# Substitutions in a minibinder against an Xre/MbcA/ParS antitoxin domain protein

A single arginine stood out in the binding site, on a helix near a patch of alanines and valines bordered by acidic residues. The target was an antitoxin Xre/MbcA/ParS toxin-binding domain-containing protein from the Telluria group, possibly represented here by just one domain. All structures and outcomes were computed, and none was measured in a laboratory.

Target sequence: MLGAVQLDLLEDVMDKYVRAYLTEPLERVGAIRDGVEQAELVALAADLNISVQSLRKALRVKGGAYRCSADASERILGLMALIGQVDTMVHRHNPDAKFGAAAWLGNWLNNPVGALGGIRPASLLDTMAGMAILSNLLALSGSGAFA

Starting binder, 94 residues: SKKIQQLAQLERRVARATSRLKRLPDSGEREKILEEVGKELDEVEEELDKLEKEIDDEDVDDDEKEIKGDEQAYLNLVRRKLRKAQRLYRAALQ

Predicted complex (target, then binder):
């Protein structure tokens, strides 16, 4: 959707989560293959306001290595993109909104959802099919659910 | 952990400073923004140095070694971002 010049402007004014959401497919493949630094997973856990240990369990990511494996990195970047999706949806309807998308999503992930038969969304983070389900569920909720 | 949350706040301050440096005007408020960013980066560095000492001084058992490792890794990431922001700042003073 966005061209290279427009992505540079968004990088200047947007956080890493919206960038992950808007990243072009080939660039995303490259980031997955390079591997996400373990420190970035720690930063993600902090932003979600959940423990690193809980996040590793939900994503099936092993600690210890400097860079995560490609399959783990795909899931990490997927979760970052979900945060970016939430932020983008809220600001599309209210550009001036002061909204903590990461903290909101962290809380949402651990609350049972009727649309999922009462399971917690965090239980779907271990597969990319699960990520797609969560993305669609968030899209159907609209910006009103984030107020 | 409390230290990981403190690191998250410092990372956000560095990210904001970096954004301001990339969007510096050619005149007008330029010098004021540079003064503010320079002060902010110095404060972040002081807080990061203090936090590094606190993490290094942690007396941890085997169960807490993974947490300290995570704190150290995140601290190193934030310091790398701070150094990049400081380079942008120095270039902008030219």
């Amino acid at each position: 959707m966005l061209g290279a010049v427009q992505l540079d402007l968004l990088e200047d004014v947007m956080d890493k989560y919206v960038r992950a959401y808007l990243t072009e497919p080939l660039e995303r493949v490259g980031a997955i293959r390079d591997g996400v630094e373990q420190a970035e997973l720690v930063a993600l856990a902090a932003d979600l306001n959940i423990s690193v240990q809980s996040l590793r369990k939900a994503l099936r990511v092993k600690g210890g290595a400097y860079r995560c494996s490609a399959d783990a990195s795909e899931r990490i970047l997927g979760l970052m993109a979900l945060i970016g999706q939430v932020d983008t949806m809220v600001h599309r309807h209210n550009p001036d909104a002061k909204f903590g998308a990461a903290a909101w999503l962290g809380n949402w992930l651990n609350n049972p959802v009727g649309a999922l038969g009462g399971i917690r969304p965090a239980s779907l983070l271990d597969t990319m099919a699960g990520m797609a389900i969560l993305s669609n569920l968030l899209a159907l909720s609209g910006s009103g659910a984030f107020a | 952990s409390k230290k990981i949350q403190q690191l998250a706040q410092l990372e956000r301050r560095v990210a904001r400073a970096t954004s301001r440096l990339k969007r510096l005007p050619d005149s007008g408020e330029r010098e004021k923004i540079l003064e503010e960013v320079g002060k902010e980066l110095d404060e972040v560095e002081e807080e990061l140095d203090k936090l590094e000492k606190e993490i290094d001084d942690e007396d941890v058992d085997d169960d807490e070694k993974e947490i300290k490792g995570d704190e150290q890794a995140y601290l190193n990431l934030v310091r790398r971002k701070l150094r990049k922001a400081q380079r942008l700042y120095r270039a902008a003073l030219q």

The binder initially faced the target with helices 1 and 3. From helix 3, E66 and D70 formed salt bridges with the arginine, target R56, while A73, Y74 and L77 covered the patch around target A39, V42 and A43. From helix 1, E11 paired with target K16 and R12 with target D47.

Each step altered the baseline, meaning the best design so far, and was compared with it. All substitutions were in the binder, and target residues are labelled as such.

## Step 1: D70→H

D70→H was predicted to be strongly affinity-reducing. On helix 3, D70 had rested against target V42 and formed a salt bridge with target R56. The variant could not be placed reliably on the target. Histidine is bulkier and usually uncharged, so it was probably a poor partner for the arginine.

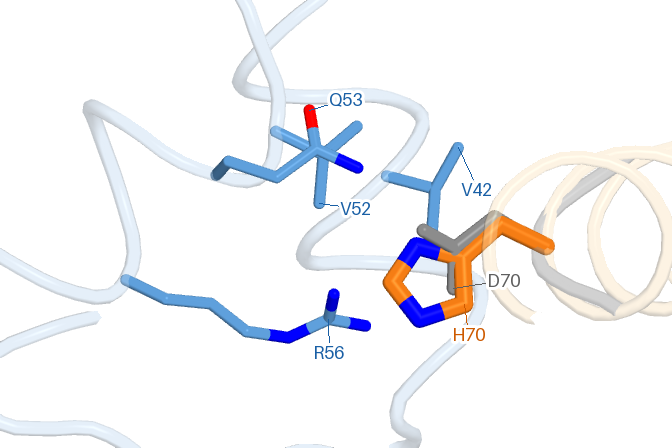
D70→H overlaid on the baseline pose near target V42, V52, Q53 and R56, with the old side chain gray, the new one orange and target residues blue. In every panel, a dashed line is a polar contact in that particular model; some don't hold up in repeat predictions, and the text doesn't count them.

## Step 2: S19→N and K81→E

With S19→N and K81→E adopted together, the target was expected to be held far more weakly. S19, on helix 1, had grazed target D12 and V13, and K81, on helix 3, had lain near the like charge of target K16. Although glutamate might have relieved that repulsion, no dependable pose emerged. The loss could not be assigned to either substitution.

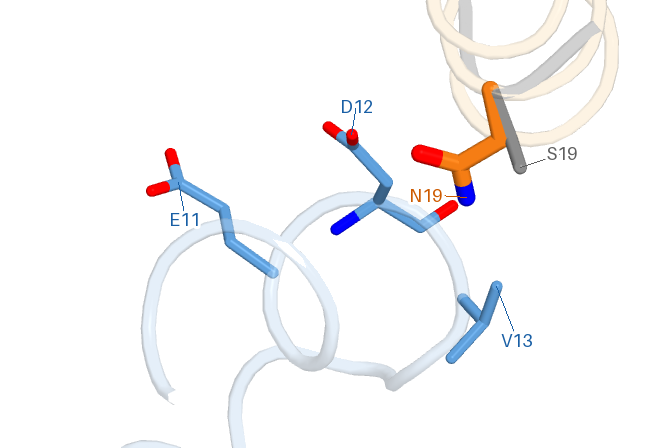
S19→N overlaid on the baseline pose near target E11, D12 and V13.

## Step 3: Q5→N

The Q5→N variant was predicted to bind much less strongly. Q5, on helix 1, had made slight contact with target A46 and N49, whereas asparagine kept no lasting contact. Its amide sits one methylene closer to the backbone and may have fallen short, although so light a contact hardly explained the size of the loss.

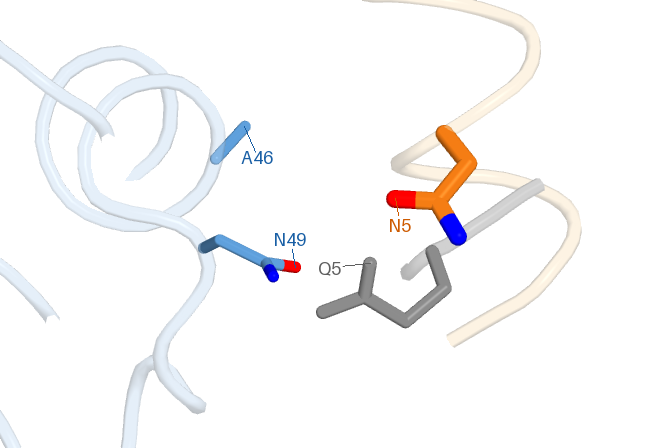
Q5→N beside target A46 and N49.

## Step 4: E66→K

E66→K was computed to reduce affinity sharply. E66 had supplied helix 3's other salt bridge to target R56, and the variant had no trustworthy binding mode. The charge reversal presumably replaced attraction with repulsion. Together with step 1, this suggested that the arginine needed both acidic partners.

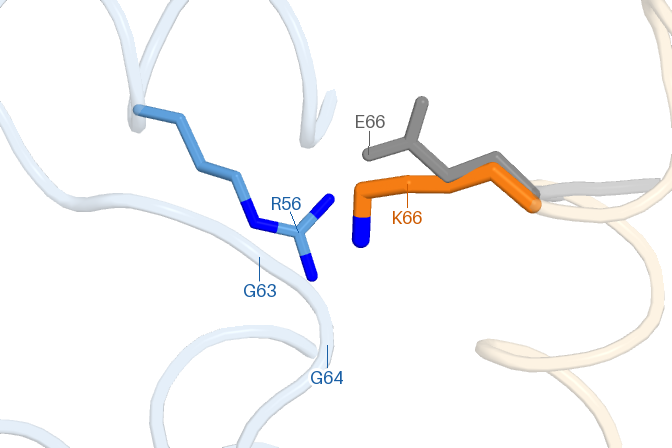
E66→K overlaid on the baseline pose near target R56, G63 and G64.

## Step 5: K22→Y

Adopting K22→Y was expected to give a tighter hold on the target. On helix 1, lysine had lain against target D12 alone, while tyrosine also reached target L9 and V13. The aromatic ring probably helped by covering these nonpolar side chains. This variant became the baseline.

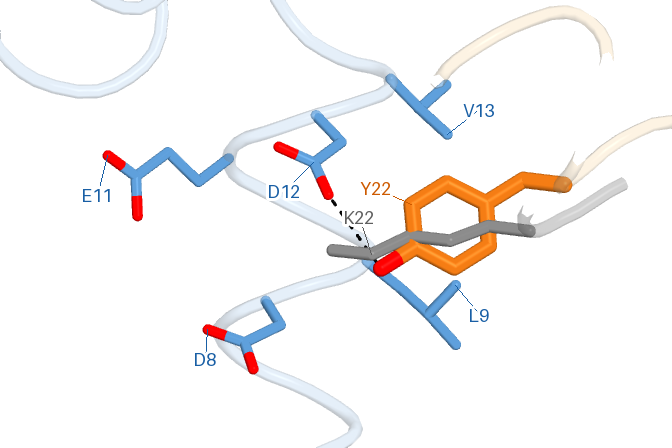
K22→Y among target D8, L9, E11, D12 and V13.

## Step 6: L77→T

The L77→T variant bound far less strongly in the prediction. L77, on helix 3, had nestled against target A39 and E40, but threonine only brushed target A39. The binder shifted, losing the contact of A73 with target A39 and the salt bridge from E11 to target K16. A shorter, more polar side chain apparently could not hold this part of the interface in place.

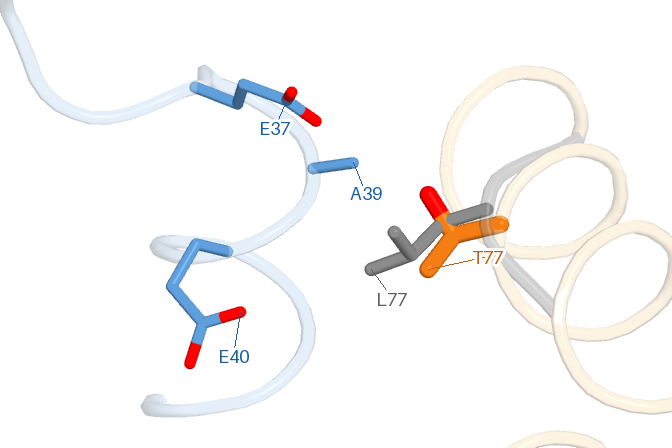
L77→T beside target E37, A39 and E40.

## Step 7: L77→V

The predicted effect of L77→V was a large reduction in affinity. Leucine's contacts with target A39 and E40 gave way to an uncertain pose. Valine resembles threonine in shape but has no hydroxyl, so polarity alone was unlikely to explain the preceding result.

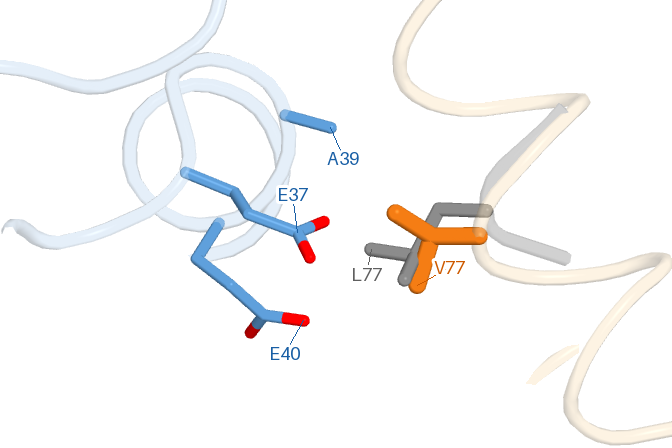
L77→V beside target E37, A39 and E40.

## Step 8: Y22→L

With Y22→L, the target was expected to be held about equally tightly. Leucine retained tyrosine's contacts with target L9 and V13 but not with target D12, and binder L88 gained a contact with target L9. Nonpolar coverage therefore seemed to matter more here than the ring itself. The baseline kept Y22.

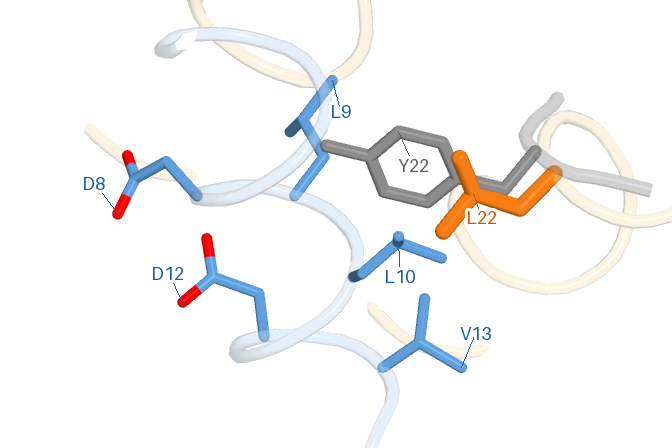
Y22→L among target D8, L9, L10, D12 and V13.

## Step 9: Y74→I

The Y74→I variant was modelled as binding much less strongly. Y74 had extended from helix 3 across target V42 and A43, and with isoleucine the binder's position became unreliable. A shorter, branched side chain probably could not reproduce the ring's broad contact with these small residues.

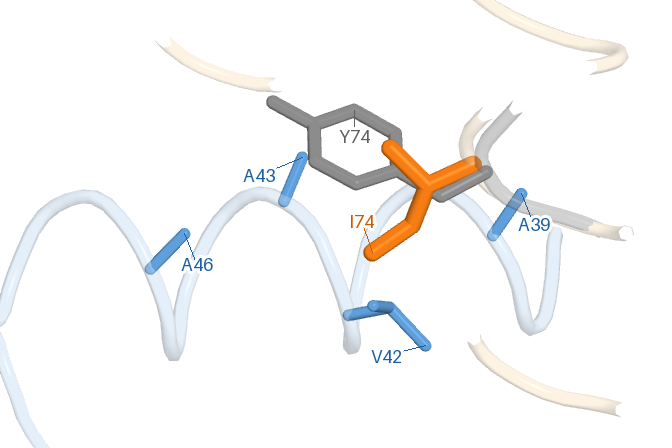
Y74→I overlaid on the baseline pose near target A39, V42, A43 and A46.

## Step 10: R23→K

R23→K was affinity-reducing by prediction. In this baseline, R23 on helix 1 only skimmed target V13, and lysine had no persistent contact. The charge was preserved, so arginine's greater reach may have mattered, although the contacts offered little evidence.

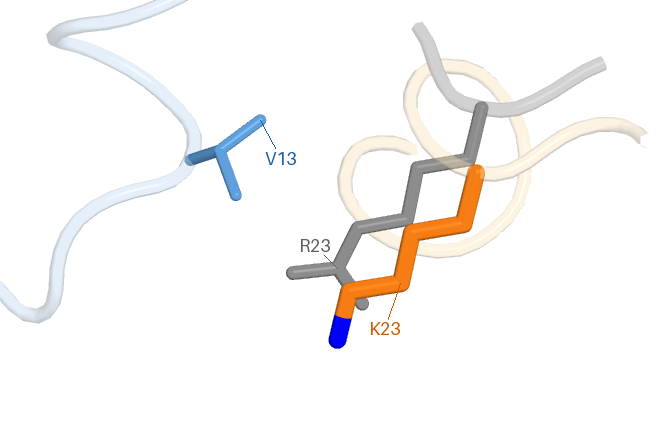
R23→K near target V13.

## Step 11: L77→I

Adopting L77→I was expected to loosen the hold on the target greatly. No reliable pose replaced the one in which leucine met target A39 and E40. Isoleucine matches leucine in size but, like threonine and valine, branches at the β-carbon. All three results pointed to a need for leucine's shape, and possibly its greater preference for helices.

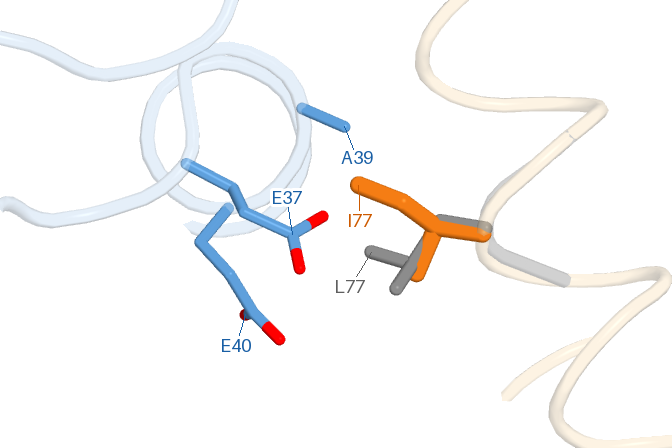
L77→I overlaid on the baseline pose near target E37, A39 and E40.

## Step 12: A8→T

The A8→T variant was predicted to bind less strongly. At this helix 1 position, alanine and threonine both made only marginal contact with target A46 and D47. The contacts thus did not explain the loss, though a β-branched residue may have crowded the gap or suited the helix less well.

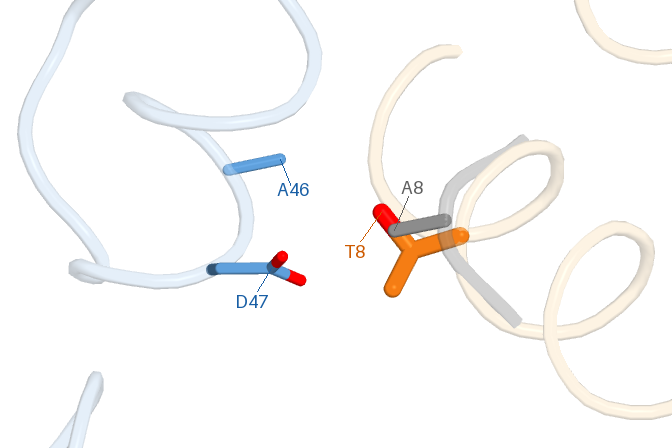
A8→T beside target A46 and D47.

## Step 13: A15→I

A15→I was computed to be affinity-enhancing. A15, on helix 1, had lightly touched target D12, whereas isoleucine made no consistent contact, and the salt bridge from E11 to target K16 disappeared. Nothing in these contacts accounted for the gain. The variant became the baseline, carrying I15 and Y22.

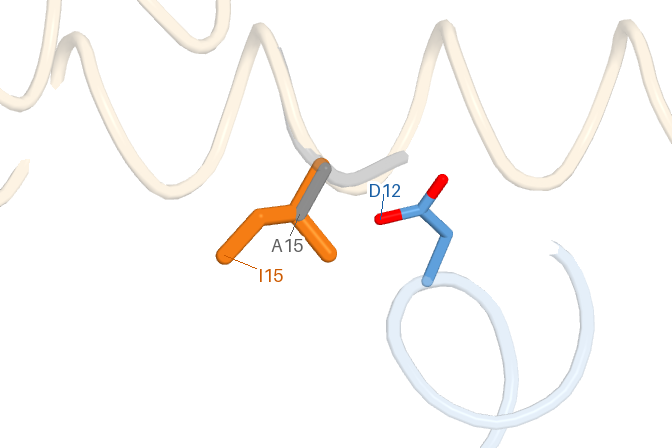
A15→I near target D12.

## Step 14: Y22→K

With Y22→K, which restored the original lysine, the target was expected to be held more weakly. Tyrosine had by now settled against target D8, L9 and D12, with a hydrogen bond to the last. Lysine maintained none of these contacts, which plausibly explained the decline and agreed with step 5.

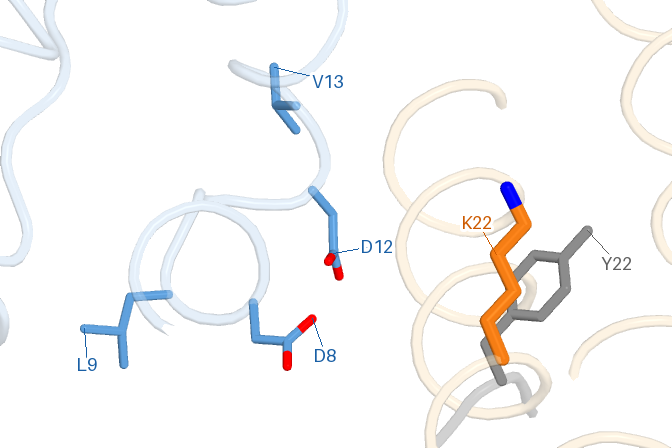
Y22→K among target D8, L9, D12 and V13.

## Step 15: K3→L and Y22→K

The variant combining K3→L and Y22→K was predicted to bind more strongly. Position 3, near the start of helix 1, had no regular target contact before or after. K22 again lost tyrosine's contacts, and the salt bridge from binder K84 to target D12 also went. However, I15 now lay against target D12, R16 met target L9, and S19 formed a hydrogen bond to target D12.

Because Y22→K alone had been unfavorable on the same baseline, K3→L made the difference, perhaps by indirectly changing how helix 1 was seated. It was never tested with Y22 present. Both substitutions entered the baseline.

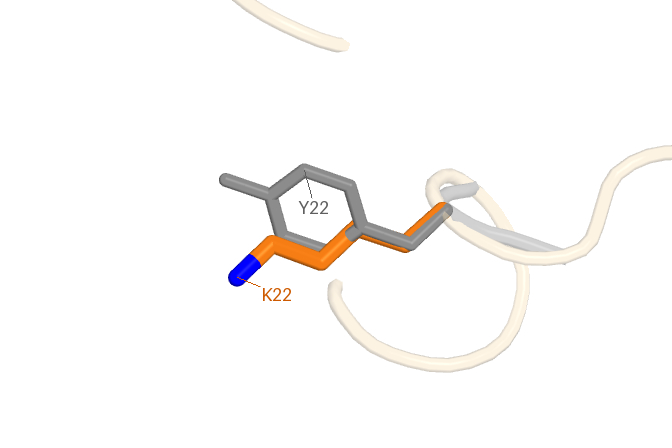
Y22→K with the old binder overlaid on the new pose, where no target residue was close enough to draw.

## Step 16: I15→R and Y74→F

Together, I15→R and Y74→F were predicted to be affinity-reducing. I15 had covered target D12 and V13, while arginine formed a salt bridge with target D47 but approached the like charge of target K16. F74 preserved tyrosine's contacts with target V42 and A43.

Elsewhere, E11 came near the like charge of target D47, R16 left target L9, and S19 lost its hydrogen bond to target D12. K22 gained contact with target D12 and a hydrogen bond to its backbone. These changes suggested a disturbance along helix 1, but neither substitution was tested alone.

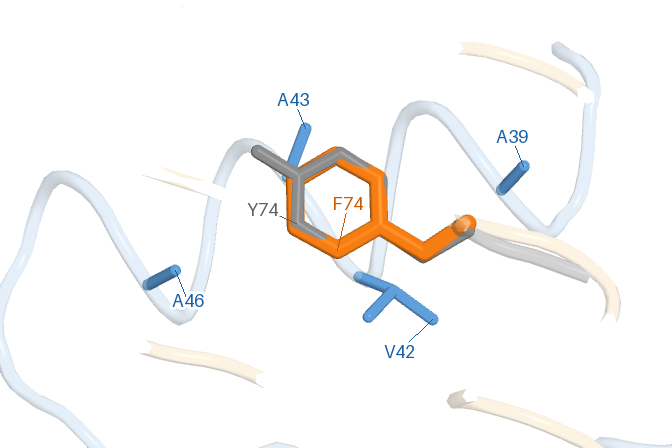
Y74→F beside target A39, V42, A43 and A46.

## Step 17: A8→I

Adopting A8→I was expected to weaken the hold on the target severely. Alanine had just grazed target A46, and the variant could not be positioned with confidence. Threonine had been unfavorable on an earlier baseline and the larger isoleucine was more so here, consistent with limited room.

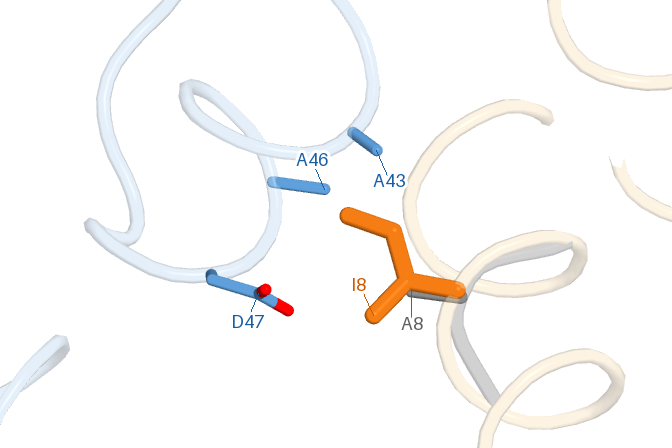
A8→I overlaid on the baseline pose near target A43, A46 and D47.

## Step 18: R16→K

The R16→K variant bound about as strongly in the prediction. Arginine had leaned from helix 1 onto target L9, whereas lysine formed no stable contact. That interaction therefore appeared dispensable. The baseline retained R16.

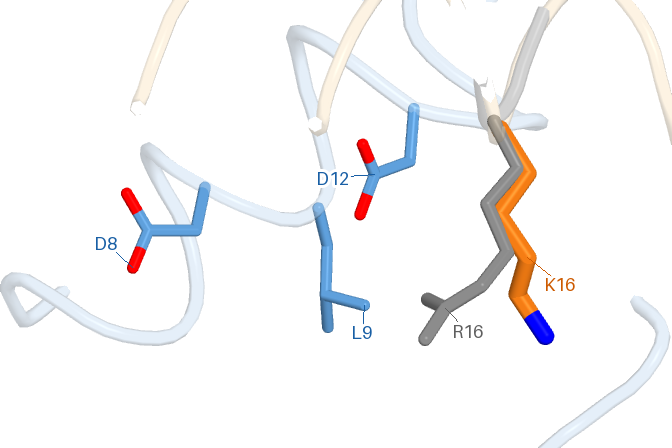
R16→K near target D8, L9 and D12.

## The final design

The best design came from step 15 and was predicted to bind far more strongly than the starting binder, with a confidently modelled interface. It differed only by K3→L and A15→I, since position 22 had returned to lysine.

Final binder: SKLIQQLAQLERRVIRATSRLKRLPDSGEREKILEEVGKELDEVEEELDKLEKEIDDEDVDDDEKEIKGDEQAYLNLVRRKLRKAQRLYRAALQ

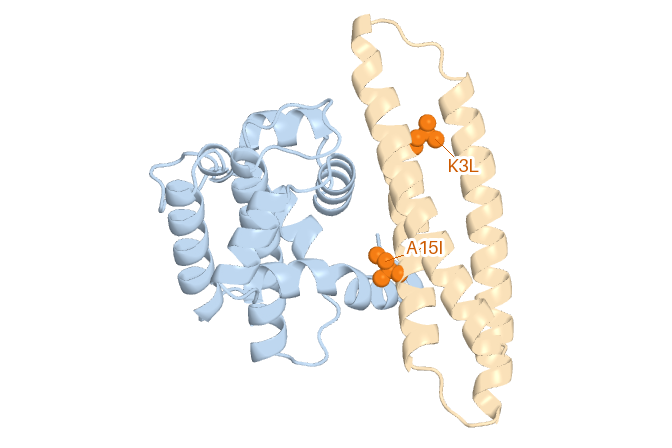
The whole final complex, with the target pale blue, the binder pale orange and side chains that differ from the start shown as orange spheres.

## What the predictions favored for this target

On helix 3, the predictions favored acidic residues at positions 66 and 70 facing target R56, an aromatic ring at 74 over target V42 and A43, and leucine at 77 against target A39 and E40. A73 on target A39 and the salt bridge from R80 to target E37 persisted but were not tested.

On helix 1, they favored glutamine at 5, which finally hydrogen-bonded to the backbone of target A46, a small residue at 8, and nonpolar isoleucine at 15, which came to cover target D12 and V13. R12 paired with target D47 and S19 with target D12, though neither was probed individually. Arginine was preferred to lysine at 23, while either served at 16. Tyrosine or leucine suited position 22, but lysine prevailed when combined with leucine at 3.

The predictions argued against removing either acidic partner of target R56, shortening Q5, enlarging A8, or placing β-branched side chains at 74 or 77.